A binder for this site on an ABC transporter from Bacillaceae faces a mixed chemical problem. The surface is mostly helical, and its acidic side chains, which need water or polar partners, lie among aromatic and aliphatic ones that favor burial.

Target sequence: MRDELMRIFANWEKELEKNEWYFSDCYEELTMNLAPFEAFSAIPDVISVLLTVKDSFLLNETIDFLDTLYIIADTTEIHPMLQAECENIRLHIQRFGDNHSHVAWKVLKRMLRISEMP

The binder is a nanobody, starting from this sequence: EVQLLESGGGEVQPGGSLRLSCAASGFTLSKYAMSWYRQAPGKQREWVSYIFRNGKTAYAESVKGRFTISRDNAKNTLYLQMSSLRAEDTAVYYCAKPRRPSISMILYPGFLVWGQGTLVTVKP

Numbering runs sequentially along each chain and follows no antibody scheme. The nanobody meets the target mainly through its three binding loops, CDR1, CDR2 and CDR3. All structures and binding effects here are predicted by computation, not measured.

## Trial 1: I103F

Problem: Is predicted binding weaker or stronger with I103F, in CDR3?

Solution: Stronger, and the substitution is carried forward. Like isoleucine, phenylalanine lies against target Y27, E28 and T68 and hydrogen-bonds through its backbone to S24, but it also packs against S24. The broader ring probably fills this space better. Nearby, binder S102 loses its bond to target S24, while binder S104 trades a bond to the target's D64 side chain for bonds to the D64 backbone and T68.

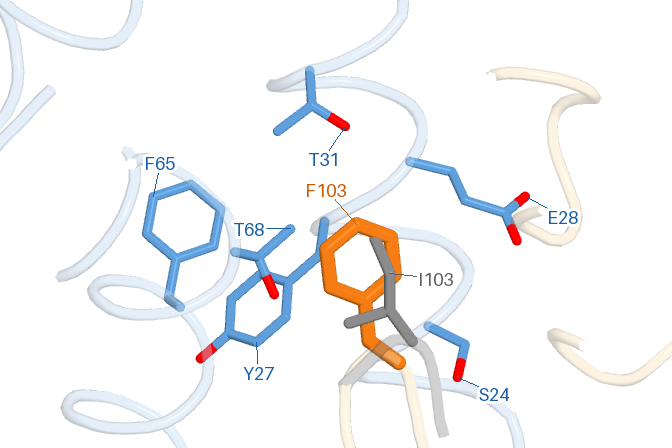
I103F beside target S24, Y27, E28 and T68, with the old side chain gray, the new one orange and target residues blue. Each close-up shows one of several predicted models, with close polar atoms joined by dashes; the text goes by what most predictions agree on, which may be fewer bonds.

## Trial 2: Y108H

Problem: Would the CDR3 variant Y108H be expected to bind better or worse than the best design so far?

Solution: Far worse, so Y108 stays. Tyrosine hydrogen-bonds to target D64 and D67 and packs against both, as well as V103, A104 and V107. Histidine keeps the nonpolar contacts and the D64 bond, but seems too short to serve both acids.

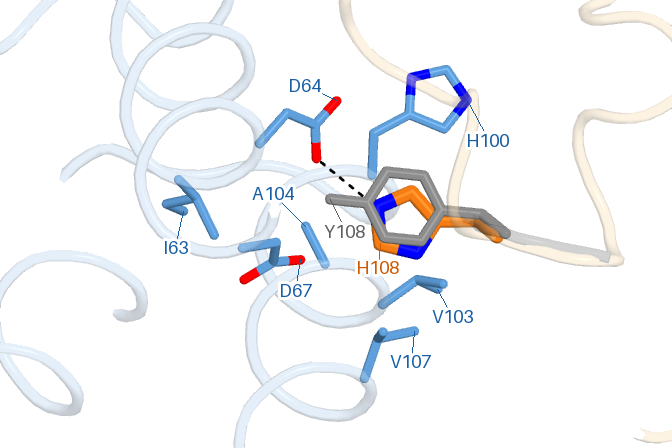
Y108H with target D64, D67, V103, A104 and V107.

## Trial 3: Y108M

Problem: Following Y108M, how does modelled binding compare with the best design so far?

Solution: It is far worse, and tyrosine is kept. The variant has no reliable pose, so its contacts are unknown. Methionine lacks the ring and hydroxyl that probably let tyrosine span the target's nonpolar patch and acidic pair.

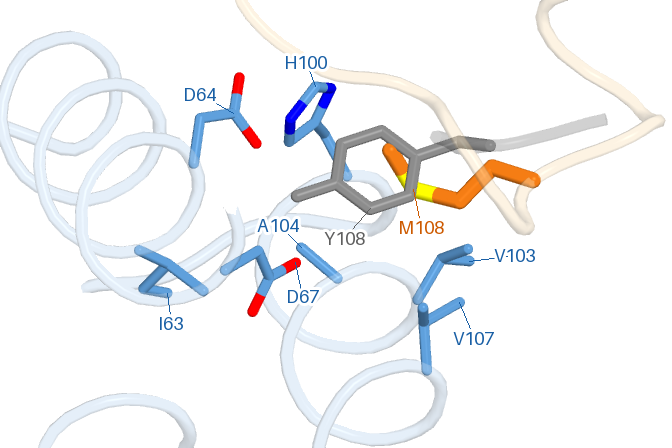
Y108M with target D64, D67, H100, V103 and V107.

## Trial 4: Y32K

Problem: Is the binder predicted to be weaker or stronger with Y32K, in CDR1?

Solution: Much weaker, so Y32 remains. Tyrosine rests against target W21, whereas the lysine variant cannot be placed with confidence. A flexible, charged chain is plausibly a poor replacement for a ring beside this tryptophan.

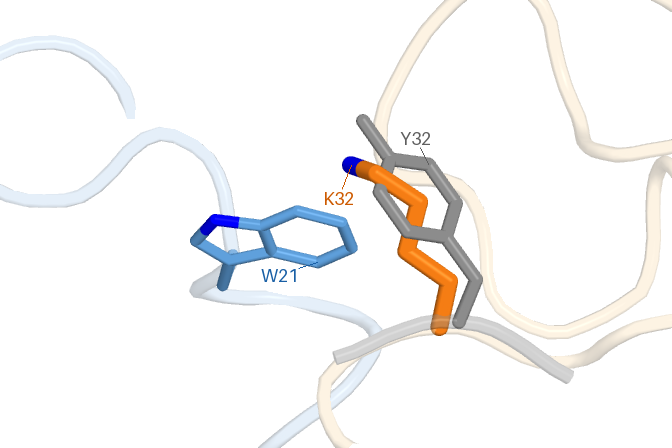
Y32K beside target W21.

## Trial 5: F111N

Problem: Would F111N, in CDR3, make computed binding better or worse than in the best design so far?

Solution: Worse, and F111 stays. Phenylalanine packs against target H100 and V103, while the small, polar asparagine only grazes H100. Binder S104 also loses its hydrogen bonds to the target, and binder Y108 its bond to D67. New contacts elsewhere apparently fail to compensate.

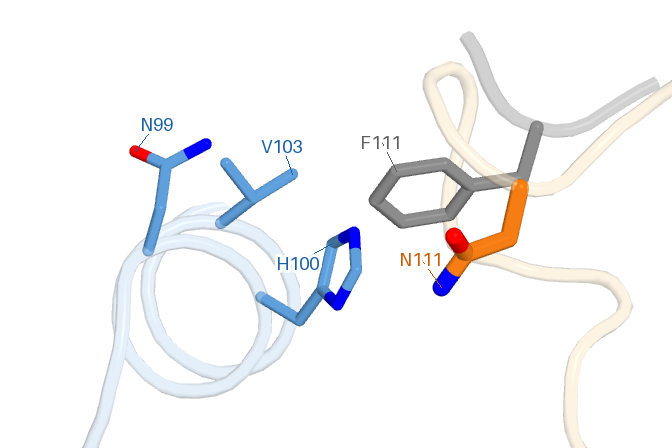
F111N with target N99, H100 and V103.

## Trial 6: S104T

Problem: After S104T, in CDR3, how does predicted binding compare with the best design so far?

Solution: It is worse, so the substitution is dropped. Serine sits against target D64 and hydrogen-bonds to its backbone and to T68. Threonine keeps only the T68 bond, which suggests that its extra methyl group fits poorly against the helix.

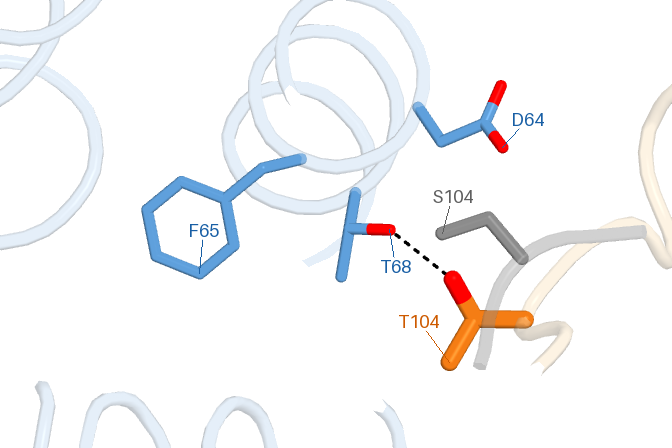
S104T with target D64, F65 and T68.

## Trial 7: K31I

Problem: Is modelled binding weaker or stronger with K31I, in CDR1?

Solution: Weaker, and K31 is retained. Both side chains lie against target W21, and binder K56 gains a contact with target I72, so the contacts do not explain the decline.

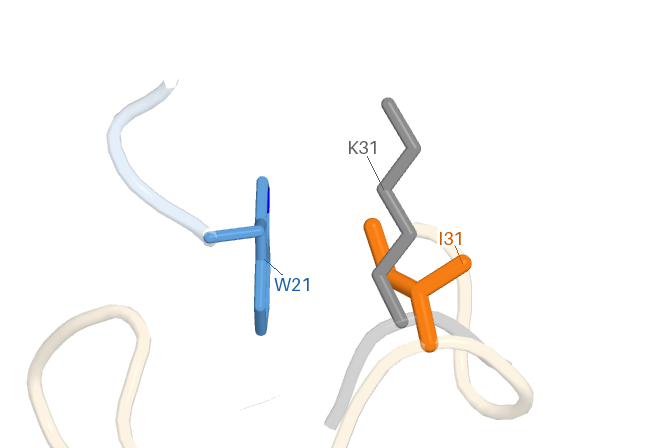
K31I beside target W21.

## Trial 8: S104K

Problem: Would the S104K variant be expected to bind better or worse than the best design so far?

Solution: Far worse, and it is set aside. No dependable pose emerges. Serine nestles close to target D64 and T68, where there is probably too little room for a long lysine, even with an acid nearby.

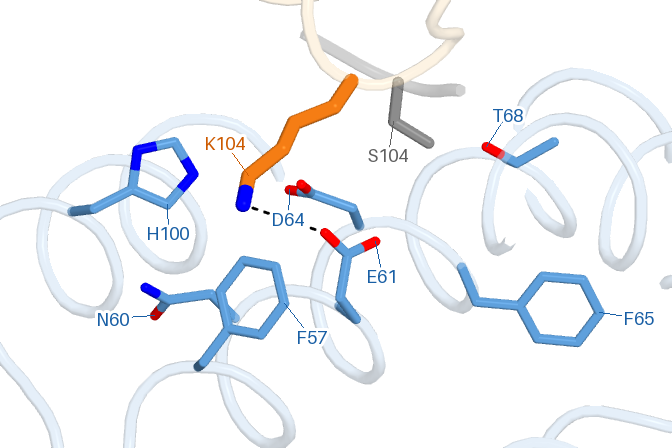
S104K with target N60, E61, D64, F65 and T68.

## Trial 9: L107Y

Problem: Following L107Y, in CDR3, how does computed binding compare with the best design so far?

Solution: It is far worse, so L107 stays. Leucine fits against target D67 and I71. The longer, rigid tyrosine may crowd that helix, although the variant's placement is too uncertain to confirm this.

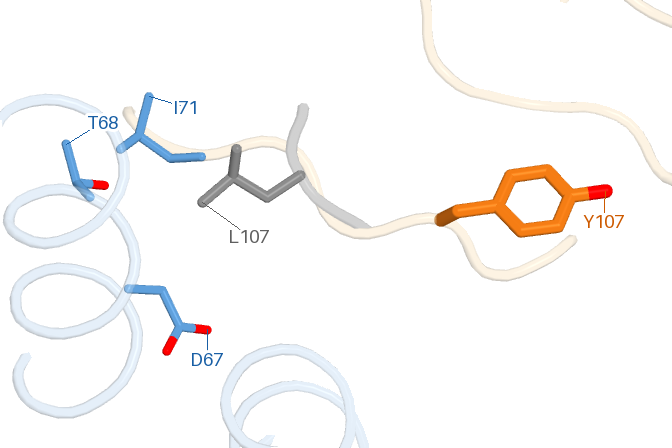
L107Y laid onto the earlier design's pose, with target D67, T68 and I71.

## Trial 10: Y32L

Problem: Is the binder predicted to be weaker or stronger with Y32L?

Solution: Weaker, and tyrosine stays. Leucine still touches target W21, but binder R53 no longer does. Together with the lysine result, this suggests that a nonpolar side chain does part of the job here and an aromatic ring does it better.

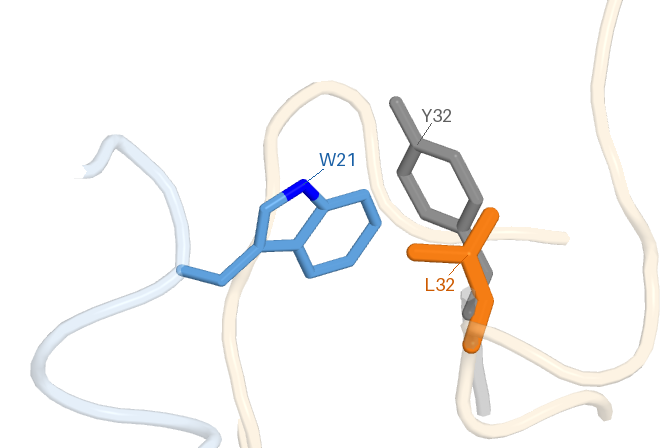
Y32L beside target W21.

## Trial 11: S104G

Problem: Would S104G make modelled binding better or worse than in the best design so far?

Solution: Far better, and it is carried forward with I103F. Glycine gives up serine's hydrogen bonds and only brushes target D64 and T68. However, binder S102 regains its backbone bond to target S24, and binder F103 now reaches target F65. Removing the side chain may let the loop settle more snugly, which fits the poorer results with threonine and lysine. A residue's own hydrogen bonds can matter less than the fit of its neighbors.

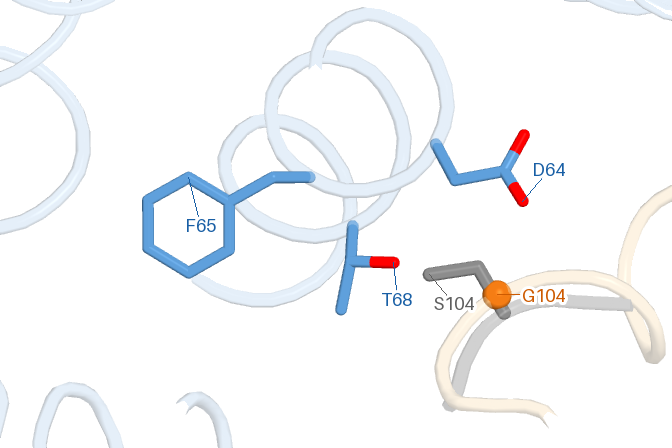
S104G with target D64, F65 and T68.

## Trial 12: F52Q

Problem: After F52Q, in CDR2, how does predicted binding compare with the best design so far?

Solution: It is comparable, and F52 is kept. Phenylalanine lies against target T68 and I72, while glutamine scarcely reaches T68. Binder K31 and S102 also lose contacts, but binder Y50 meets target I71 and binder K56 bonds to the backbone of target T31. These changes may roughly cancel.

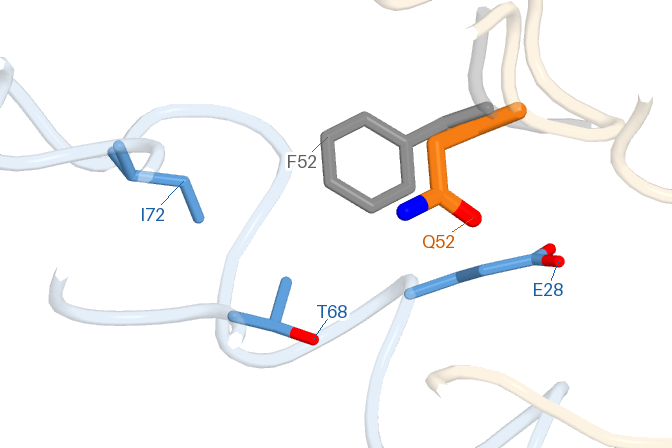
F52Q with target E28, T68 and I72.

## Trial 13: F111W

Problem: Is computed binding weaker or stronger with F111W?

Solution: Much weaker, so F111 remains. Tryptophan keeps the contact with target H100 but loses V103, and binder F52 parts from target I72. Since the smaller asparagine also falls short, this spot appears to suit a nonpolar ring of phenylalanine's size.

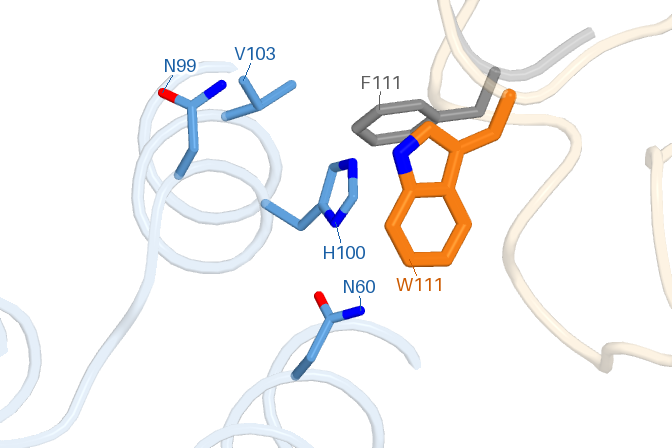
F111W with target N60, N99, H100 and V103.

## Trial 14: M105S

Problem: Would the CDR3 variant M105S be expected to bind better or worse than the best design so far?

Solution: Worse, and M105 stays. Methionine only skims target D64 and H100, and serine skims D64 alone, so direct contacts explain little. Binder S102 loses its backbone bond to target S24, hinting that methionine supports the loop's shape.

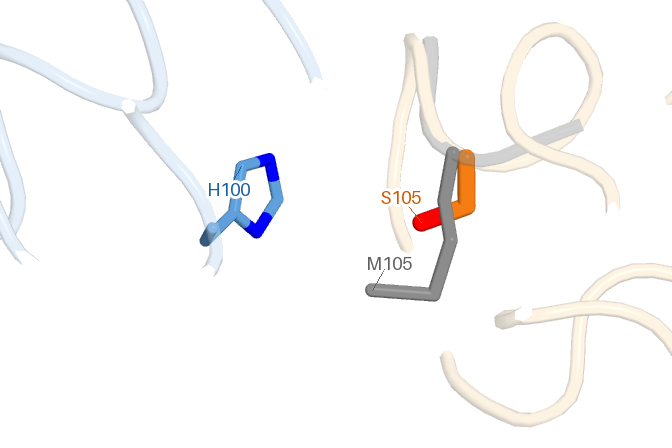
M105S beside target H100.

## Trial 15: G110E

Problem: Following G110E, in CDR3, how does modelled binding compare with the best design so far?

Solution: It is better, and the substitution is kept. Glycine makes no lasting contact, whereas glutamate packs against target V103. No salt bridge appears, so the gain may come from its carbon chain more than its charge. Binder Y50 and F52 also gain contact with target I71, as F52 leaves I72.

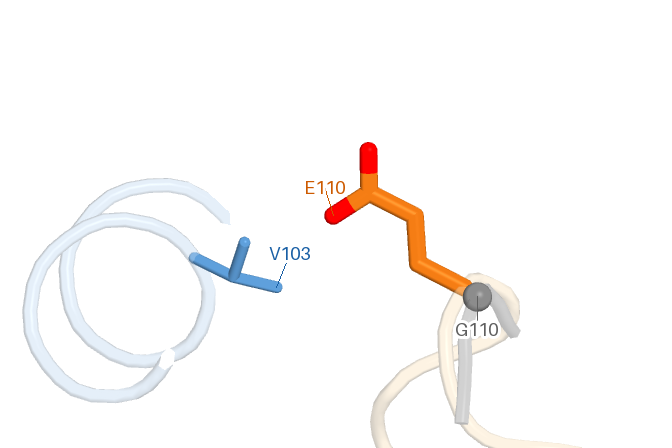
G110E beside target V103.

## The resulting design

The best design overall combines I103F, S104G and G110E, and is predicted to bind far better than the start.

Its sequence: EVQLLESGGGEVQPGGSLRLSCAASGFTLSKYAMSWYRQAPGKQREWVSYIFRNGKTAYAESVKGRFTISRDNAKNTLYLQMSSLRAEDTAVYYCAKPRRPSFGMILYPEFLVWGQGTLVTVKP

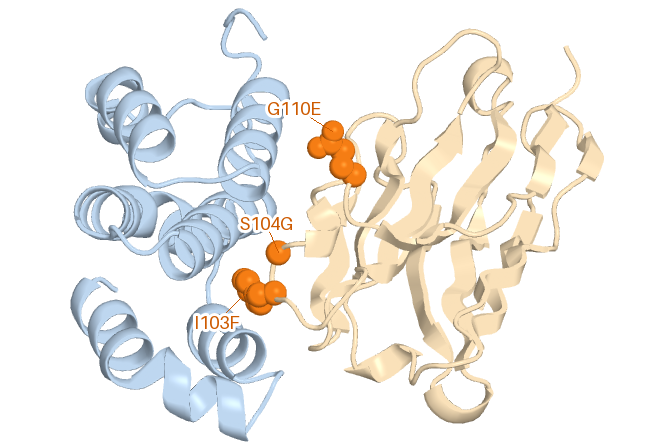
The whole final complex, with the target pale blue, the binder pale orange and the side chains that differ from the start as orange spheres.

## What this target wants from a binder

The predictions favor a closely fitted CDR3. Binder F103 lays a ring among target S24, Y27, E28, F65 and T68, with glycine at 104 apparently giving it room. Binder Y108 offers a hydroxyl to target D64 and D67 and a ring to the nonpolar patch beside them. Among the residues tried, the loop also prefers methionine at 105, leucine at 107, glutamate at 110 and phenylalanine at 111.

In CDR1, the predictions favor binder K31 and Y32 against target W21. In CDR2, Y50 and F52 cover target I71, though position 52 tolerates glutamine. The modelled salt bridges, from binder R53 to target D25 and E28 and from binder K64 to target D74, suit this acidic surface, but no trial tests them.

The predictions argue against added bulk at binder positions 104, 107 and 111, and against giving up the six-membered aromatic rings at 32, 108 and 111. They favor side chains whose size and shape match the local surface and leave neighboring residues free to make their own contacts.